Q: The target is a thioesterase from Rhodobacterales, possibly a single domain of it, and the binder is a 65-residue minibinder.

Target sequence: MFHYPQKILFQHCDPAGIVFYPRYYEMLNACIEAWFDEVLGYSFAKMHGADGRGVPTVWQNAEFHAPSRHGDALGFALRVTQVGTSSLDLEVQATCDKDQRAHFTCRLVFIRKDNGRSEPWPPELRQKLLNISKEDM

Starting binder: GRYISRLSLRAEEDDDGLYVRLVMAHIVGDDEDDDEILAEKRMPADATPAELSAGMDEVARAFFN

This is the structural model for those sequences.
Amino acid sequence: MFHYPQKILFQHCDPAGIVFYPRYYEMLNACIEAWFDEVLGYSFAKMHGADGRGVPTVWQNAEFHAPSRHGDALGFALRVTQVGTSSLDLEVQATCDKDQRAHFTCRLVFIRKDNGRSEPWPPELRQKLLNISKEDM
Amino acid sequence: GRYISRLSLRAEEDDDGLYVRLVMAHIVGDDEDDDEILAEKRMPADATPAELSAGMDEVARAFFN
């Protein structure tokens, strides 16, 4: 399970000092990008740049269970829940001091940027994803 | 009171083609179909990340007006 720390800054908060819900998605996107780079060894720079590929989101869902405030130290815990031929399902839990703050689920699809069509994961990458999925289950 | 809220994005298709639906809701039961929808917005299927972020901001803020 991949862990991504995020301290809550003023830029994340509404005037009342509570995290504005869309800012959680920005933190989630950063967590996912870091996971691709650090765990899969497949940075977005290489994927989008050199390879001309992408992993757009087909759907995403966030449940907000408790407010987070400026200065909170959040932990994002990411796990793989399903690996398809061209798709990837992720679950991410955001906690502060073991208290649940937000829960995310999403599906990404591996595509060619030049035509927008889905494409099978490269075999070596798919094997890494399957191994991680077994460890996260 | 304390509410559990949901902010979701989903690519959907109708007779006119593919689009992205953004939804802000209160969770009422165990099934997403039971949610009380508070705001929603349709975005073009080719919306950029910046446009999607702005749409999410709009949907989340409309709840408080």

Where do they meet?

A: The binder's first strand pairs with the target strand running from Val58 to Phe64, while its helix covers target Phe20, Pro22, Arg23 and Tyr25. All structures and binding effects here are computer predictions, not measurements. Each trial edits the binder and is compared with the running best.

Q: What comes of glutamine in place of Ser8, leucine in place of Met56 and glutamate in place of Arg61?

A: The calculation disfavors them. Gln8 gains a hydrogen bond to target Asn61, and the two helix positions keep their partners, but binder Leu9 stops packing against target Gln60. That loss may outweigh the new bond.

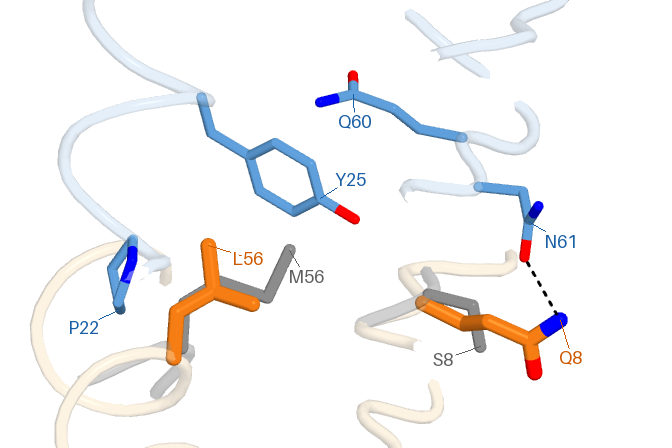
Leucine in place of Met56 and glutamine in place of Ser8 near target Pro22, Tyr25, Gln60 and Asn61, with old side chains gray, new ones orange and target residues blue. Each close-up shows one of several predicted models, with close polar atoms joined by dashes; only those that persist from model to model count as bonds in the text.

Q: And glutamine in place of Leu9, with leucine in place of Ser53?

A: This pair is predicted to stabilize the complex and becomes the running best. Gln9 keeps the backbone pairing and packing with target Gln60, and its amide adds a hydrogen bond. On the helix, Leu53 rests against target Glu26, which serine only grazed. Either edit could be responsible.

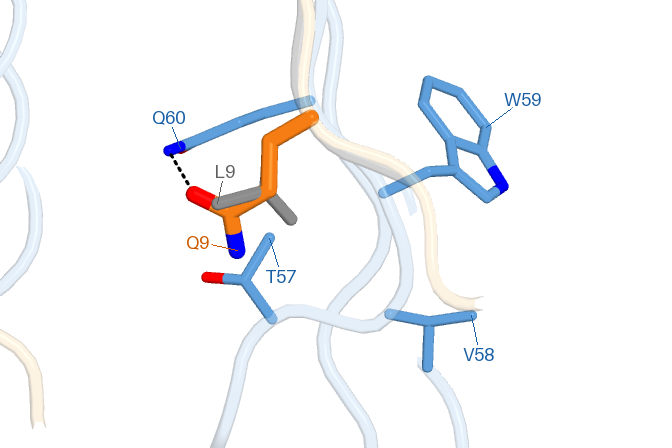
Glutamine in place of Leu9, beside target Trp59 and Gln60.

Q: What about aspartate in place of Ala11 and serine in place of Asp57?

A: They are strongly disfavored, and no reliable bound structure emerges. Ala11 paired with the backbone of target Val58, while Asp57 formed a salt bridge with target Arg23. Aspartate suits strands poorly and serine lacks the charge, so both are suspects.

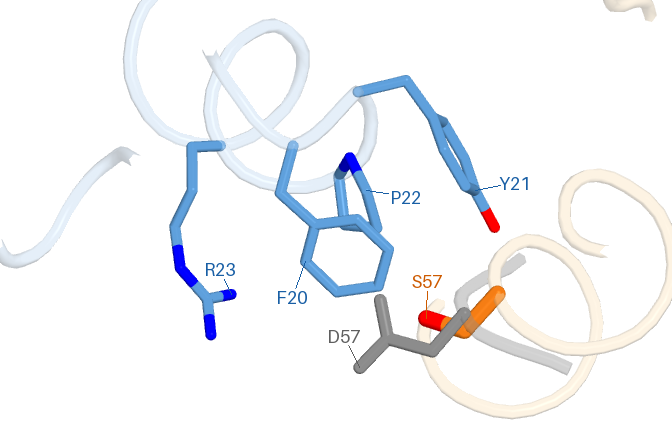
Serine in place of Asp57, near target Phe20, Pro22 and Arg23.

Q: Next are glutamine in place of Arg6, glutamate in place of Met24 and leucine in place of the binder's Phe64.

A: These are predicted to destabilize the complex greatly, leaving its arrangement uncertain. Arg6 formed a salt bridge with target Glu63, Met24 lay against target Tyr21, and binder Phe64 touched target Phe20. A charge beside the tyrosine ring may be costly.

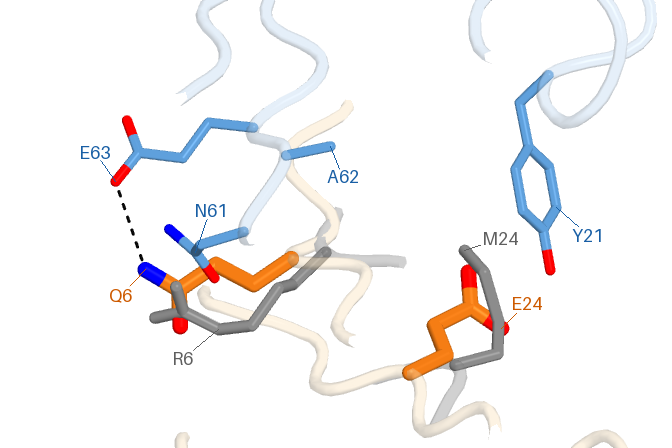
Glutamine in place of Arg6 and glutamate in place of Met24, with target Tyr21, Asn61 and Glu63.

Q: How about glutamate in place of Tyr3, valine in place of Ser5 and lysine in place of the binder's Phe64?

A: The calculation favors this set, making it the running best. Val5, well suited to a strand, keeps serine's contacts and adds packing against target Phe64. Lys64 still touches target Phe20 and gains a salt bridge to target Asp14. Position 3 has no lasting contact either way. Binder Leu7 loses target Tyr21, but the gains seem to compensate.

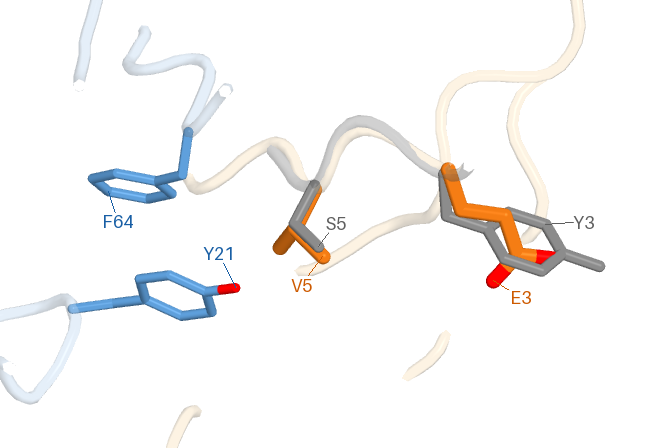
Valine in place of Ser5 and glutamate in place of Tyr3, with target Tyr21 and Phe64.

Q: What happens with asparagine in place of Leu7, alanine in place of Ser8 and glutamate in place of Gln9?

A: A large destabilization is predicted, with no dependable docking. Leu7 sat among target Pro22, Tyr25 and Phe64, a nonpolar patch that probably suits asparagine badly. The other edits alter side chains that met target Asn61 and Gln60, and may contribute.

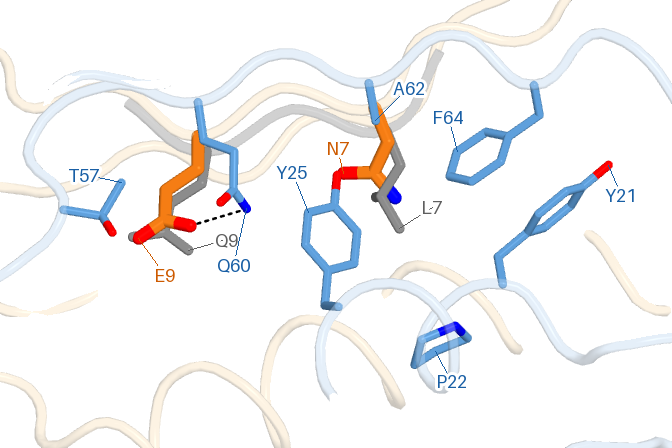
Asparagine in place of Leu7 and glutamate in place of Gln9, near target Pro22, Tyr25, Gln60 and Phe64.

Q: And glutamine in place of Arg6, with lysine in place of Arg10?

A: The calculation is essentially indifferent, so the running best stays. Gln6 keeps the hydrogen bond to target Asn61 but loses the salt bridge to Glu63, and Lys10 lies against target Trp59 as arginine did. The bridge looks dispensable, suggesting that Gln6 alone does not explain the earlier trial containing it.

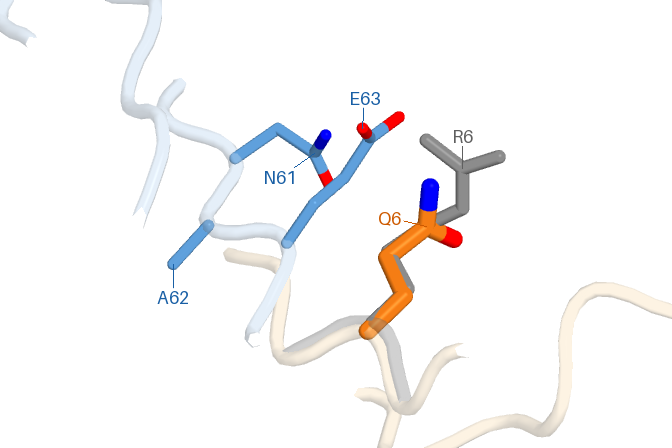
Glutamine in place of Arg6, beside target Asn61 and Glu63.

Q: What of valine in place of Leu7, threonine in place of Ile27 and lysine in place of Leu53?

A: The calculation heavily disfavors them and cannot place the binder with confidence. Valine may be too short for Leu7's patch. Ile27 leaned on target Glu63, and Leu53 on target Tyr25 and Glu26, so all three edits disturb packing.

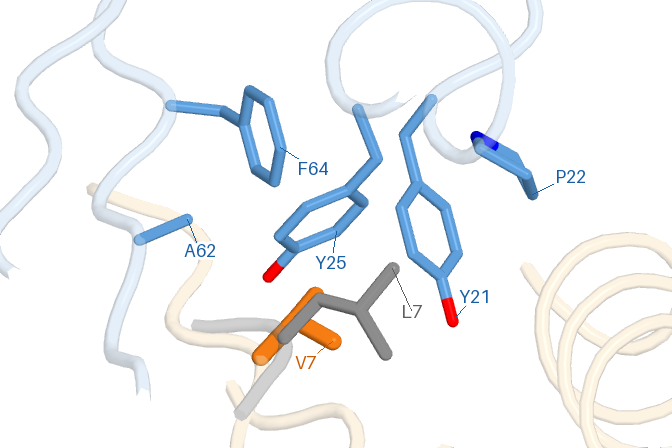
Valine in place of Leu7, among target Pro22, Tyr25 and Phe64.

Q: Suppose the edits are arginine in place of Gln9, serine in place of Ala60 and valine in place of Arg61.

A: They are predicted to destabilize the complex markedly. Arg9 reaches target Thr57 but loses the side-chain hydrogen bond to Gln60. Ser60 puts a hydroxyl against nonpolar target Phe20 and Pro22, and binder Leu53 loses target Tyr25. Val61 removes a positive charge near target Arg23, but any benefit is apparently outweighed.

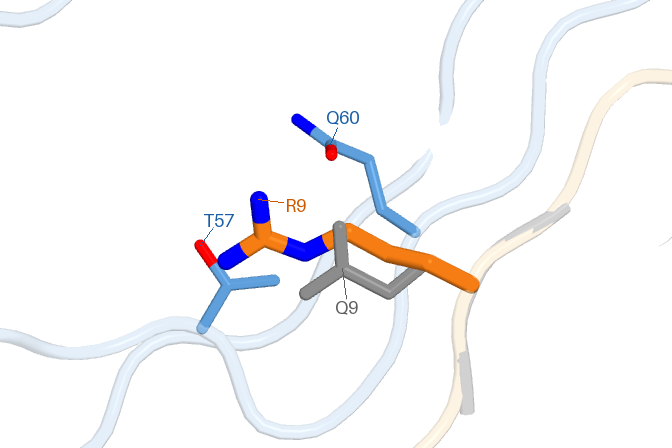
Arginine in place of Gln9, with target Thr57 and Gln60.

Q: How do tryptophan in place of Leu7, valine in place of Met56 and valine in place of Arg61 fare?

A: They are sharply disfavored, with no trustworthy complex. Leu7 and Met56 shared target Pro22 and Tyr25, and Arg61 touched target Phe20. Tryptophan may crowd that space, while the valines shorten the helix's reach and could weaken the helix itself.

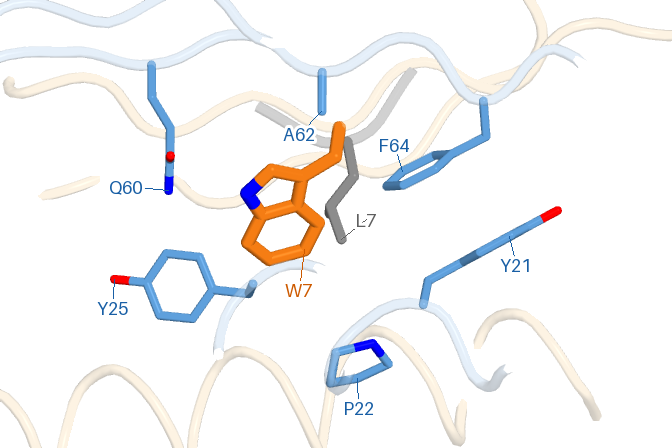
Tryptophan in place of Leu7, near target Pro22, Tyr25 and Phe64.

Q: And threonine in place of Val5, lysine in place of Leu7 and valine in place of Ser8?

A: Severe destabilization is predicted, and the binding geometry is unresolved. Val5 and Leu7 both packed against target Phe64, and Ser8 against target Asn61. Bringing a hydroxyl and a charge to that aromatic surface is a plausible cause.

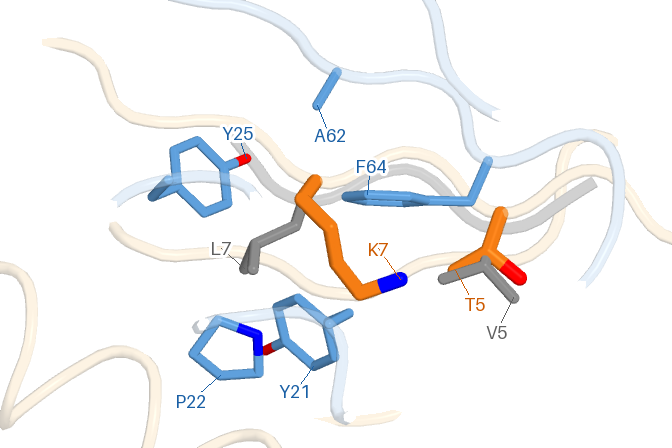
Lysine in place of Leu7 and threonine in place of Val5, with target Tyr21, Tyr25 and Phe64.

Q: What about tyrosine in place of Gln9, phenylalanine in place of Met24 and phenylalanine in place of Arg61?

A: These rings are strongly disfavored by the calculation. Tyr9 touches target Thr57 but gives up the side-chain hydrogen bond to Gln60. Phe24 still meets target Tyr21, while Phe61 hardly reaches target Phe20. The lost contacts may not fully explain so large a drop.

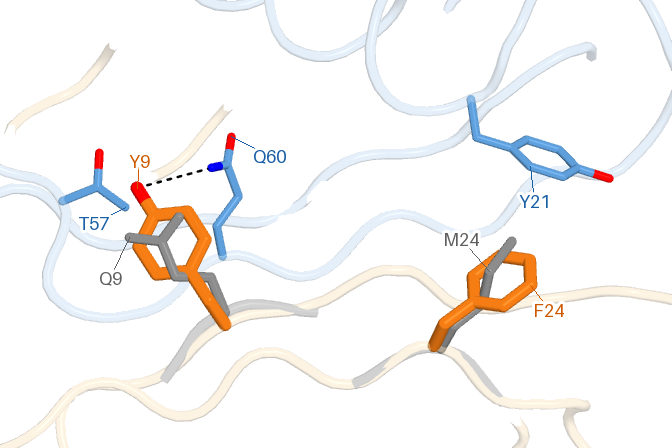
Tyrosine in place of Gln9 and phenylalanine in place of Met24, near target Tyr21, Thr57 and Gln60.

Q: Then come valine in place of Leu53, leucine in place of Ala60 and lysine in place of Arg61.

A: The set is predicted to destabilize the complex considerably, and no convincing fit appears. Ala60 sat against target Phe20 and Pro22, perhaps with no room for leucine. Val53 may fall short of target Tyr25 and Glu26, while Lys61 retains the positive charge that lay near target Arg23.

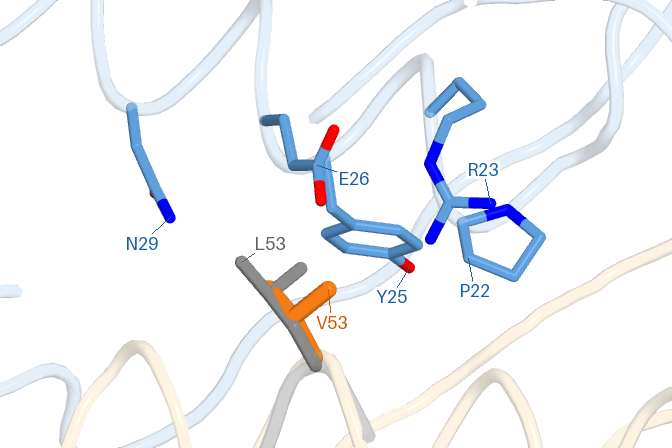
Valine in place of Leu53, near target Tyr25 and Glu26.

Q: And phenylalanine in place of Arg6, threonine in place of Gln9 and methionine in place of Ala60?

A: The calculation disfavors them by a wide margin and settles on no clear arrangement. Phenylalanine cannot reproduce Arg6's hydrogen bond to target Asn61, threonine may not reach target Gln60, and methionine could crowd target Phe20 and Pro22.

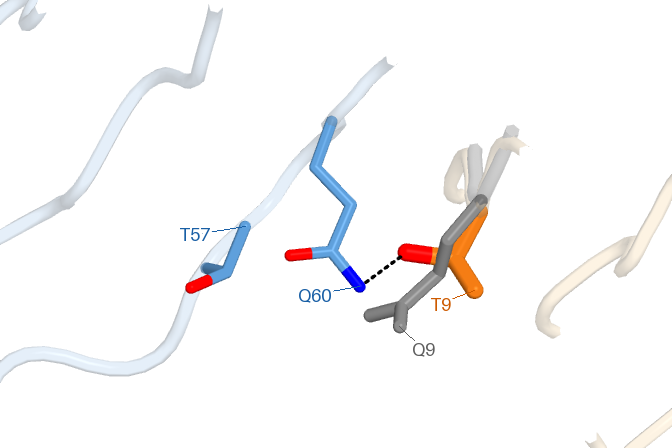
Threonine in place of Gln9, beside target Thr57 and Gln60.

Q: What follows from valine in place of Ile4, valine in place of Leu38 and isoleucine in place of Lys64?

A: Together they are predicted to stabilize the complex, giving a new running best. Val4 keeps target His65 but loses Glu63, and position 38 stays off the interface. Ile64 retains target Phe20 without the salt bridge to Asp14, which now hydrogen-bonds to the backbone of binder Asn65. Binder Leu7 and Phe63 gain packing on target Tyr21, possibly outweighing contacts lost by binder Ser8 and Arg61.

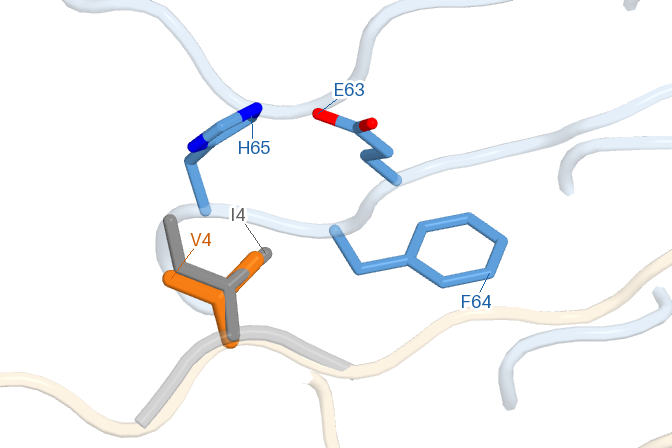
Valine in place of Ile4, with target Glu63 and His65.

Q: How about glutamine in place of Glu3, leucine in place of Met24 and alanine in place of Asp57?

A: They are heavily disfavored, with no credible bound structure. Glu3 only brushed target Phe64, so the likelier causes are a reshaped contact with target Tyr21 at position 24 and the loss of Asp57's salt bridge to target Arg23.

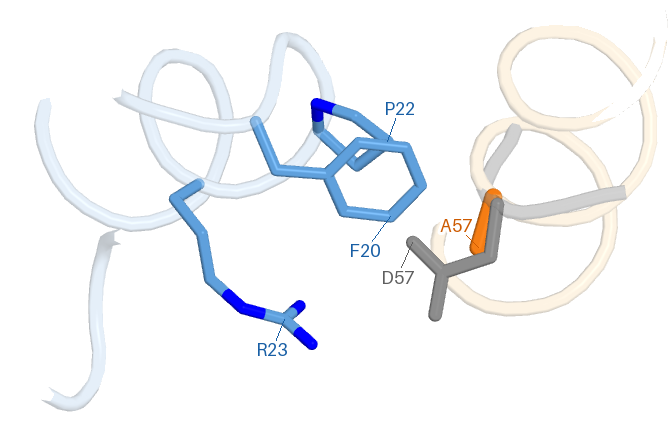
Alanine in place of Asp57, near target Phe20 and Arg23.

Q: Which design is best overall?

A: The running best carrying Glu3, Val4, Val5, Gln9, Val38, Leu53 and Ile64. The calculation favors it greatly over the start and models its interface confidently.

Final binder: GREVVRLSQRAEEDDDGLYVRLVMAHIVGDDEDDDEIVAEKRMPADATPAELLAGMDEVARAFIN

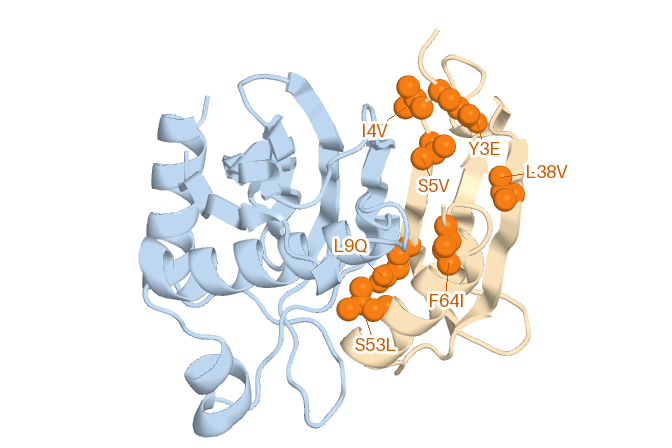
The final complex, with the target pale blue, the binder pale orange and side chains that differ from the start as orange spheres.

Q: What does this target want from a binder?

A: The predictions favor a strand whose positions 5, 7, 9 and 11 pair with the target's backbone. Binder Val5, Leu7, Met24, Leu53, Met56 and Ile64 supply nonpolar cover for target Phe20, Tyr21, Pro22, Tyr25 and Phe64, with a small Ala60 alongside. The favored polar partners are binder Gln9 for target Gln60 and binder Asp57 for target Arg23. Binder position 6 tolerates glutamine, and position 10 lysine.

Since edits came in groups, individual roles remain inferences. Still, the predictions argue against making position 7 polar, smaller or bulkier, enlarging Ala60, replacing Met24, or removing the charge of Asp57.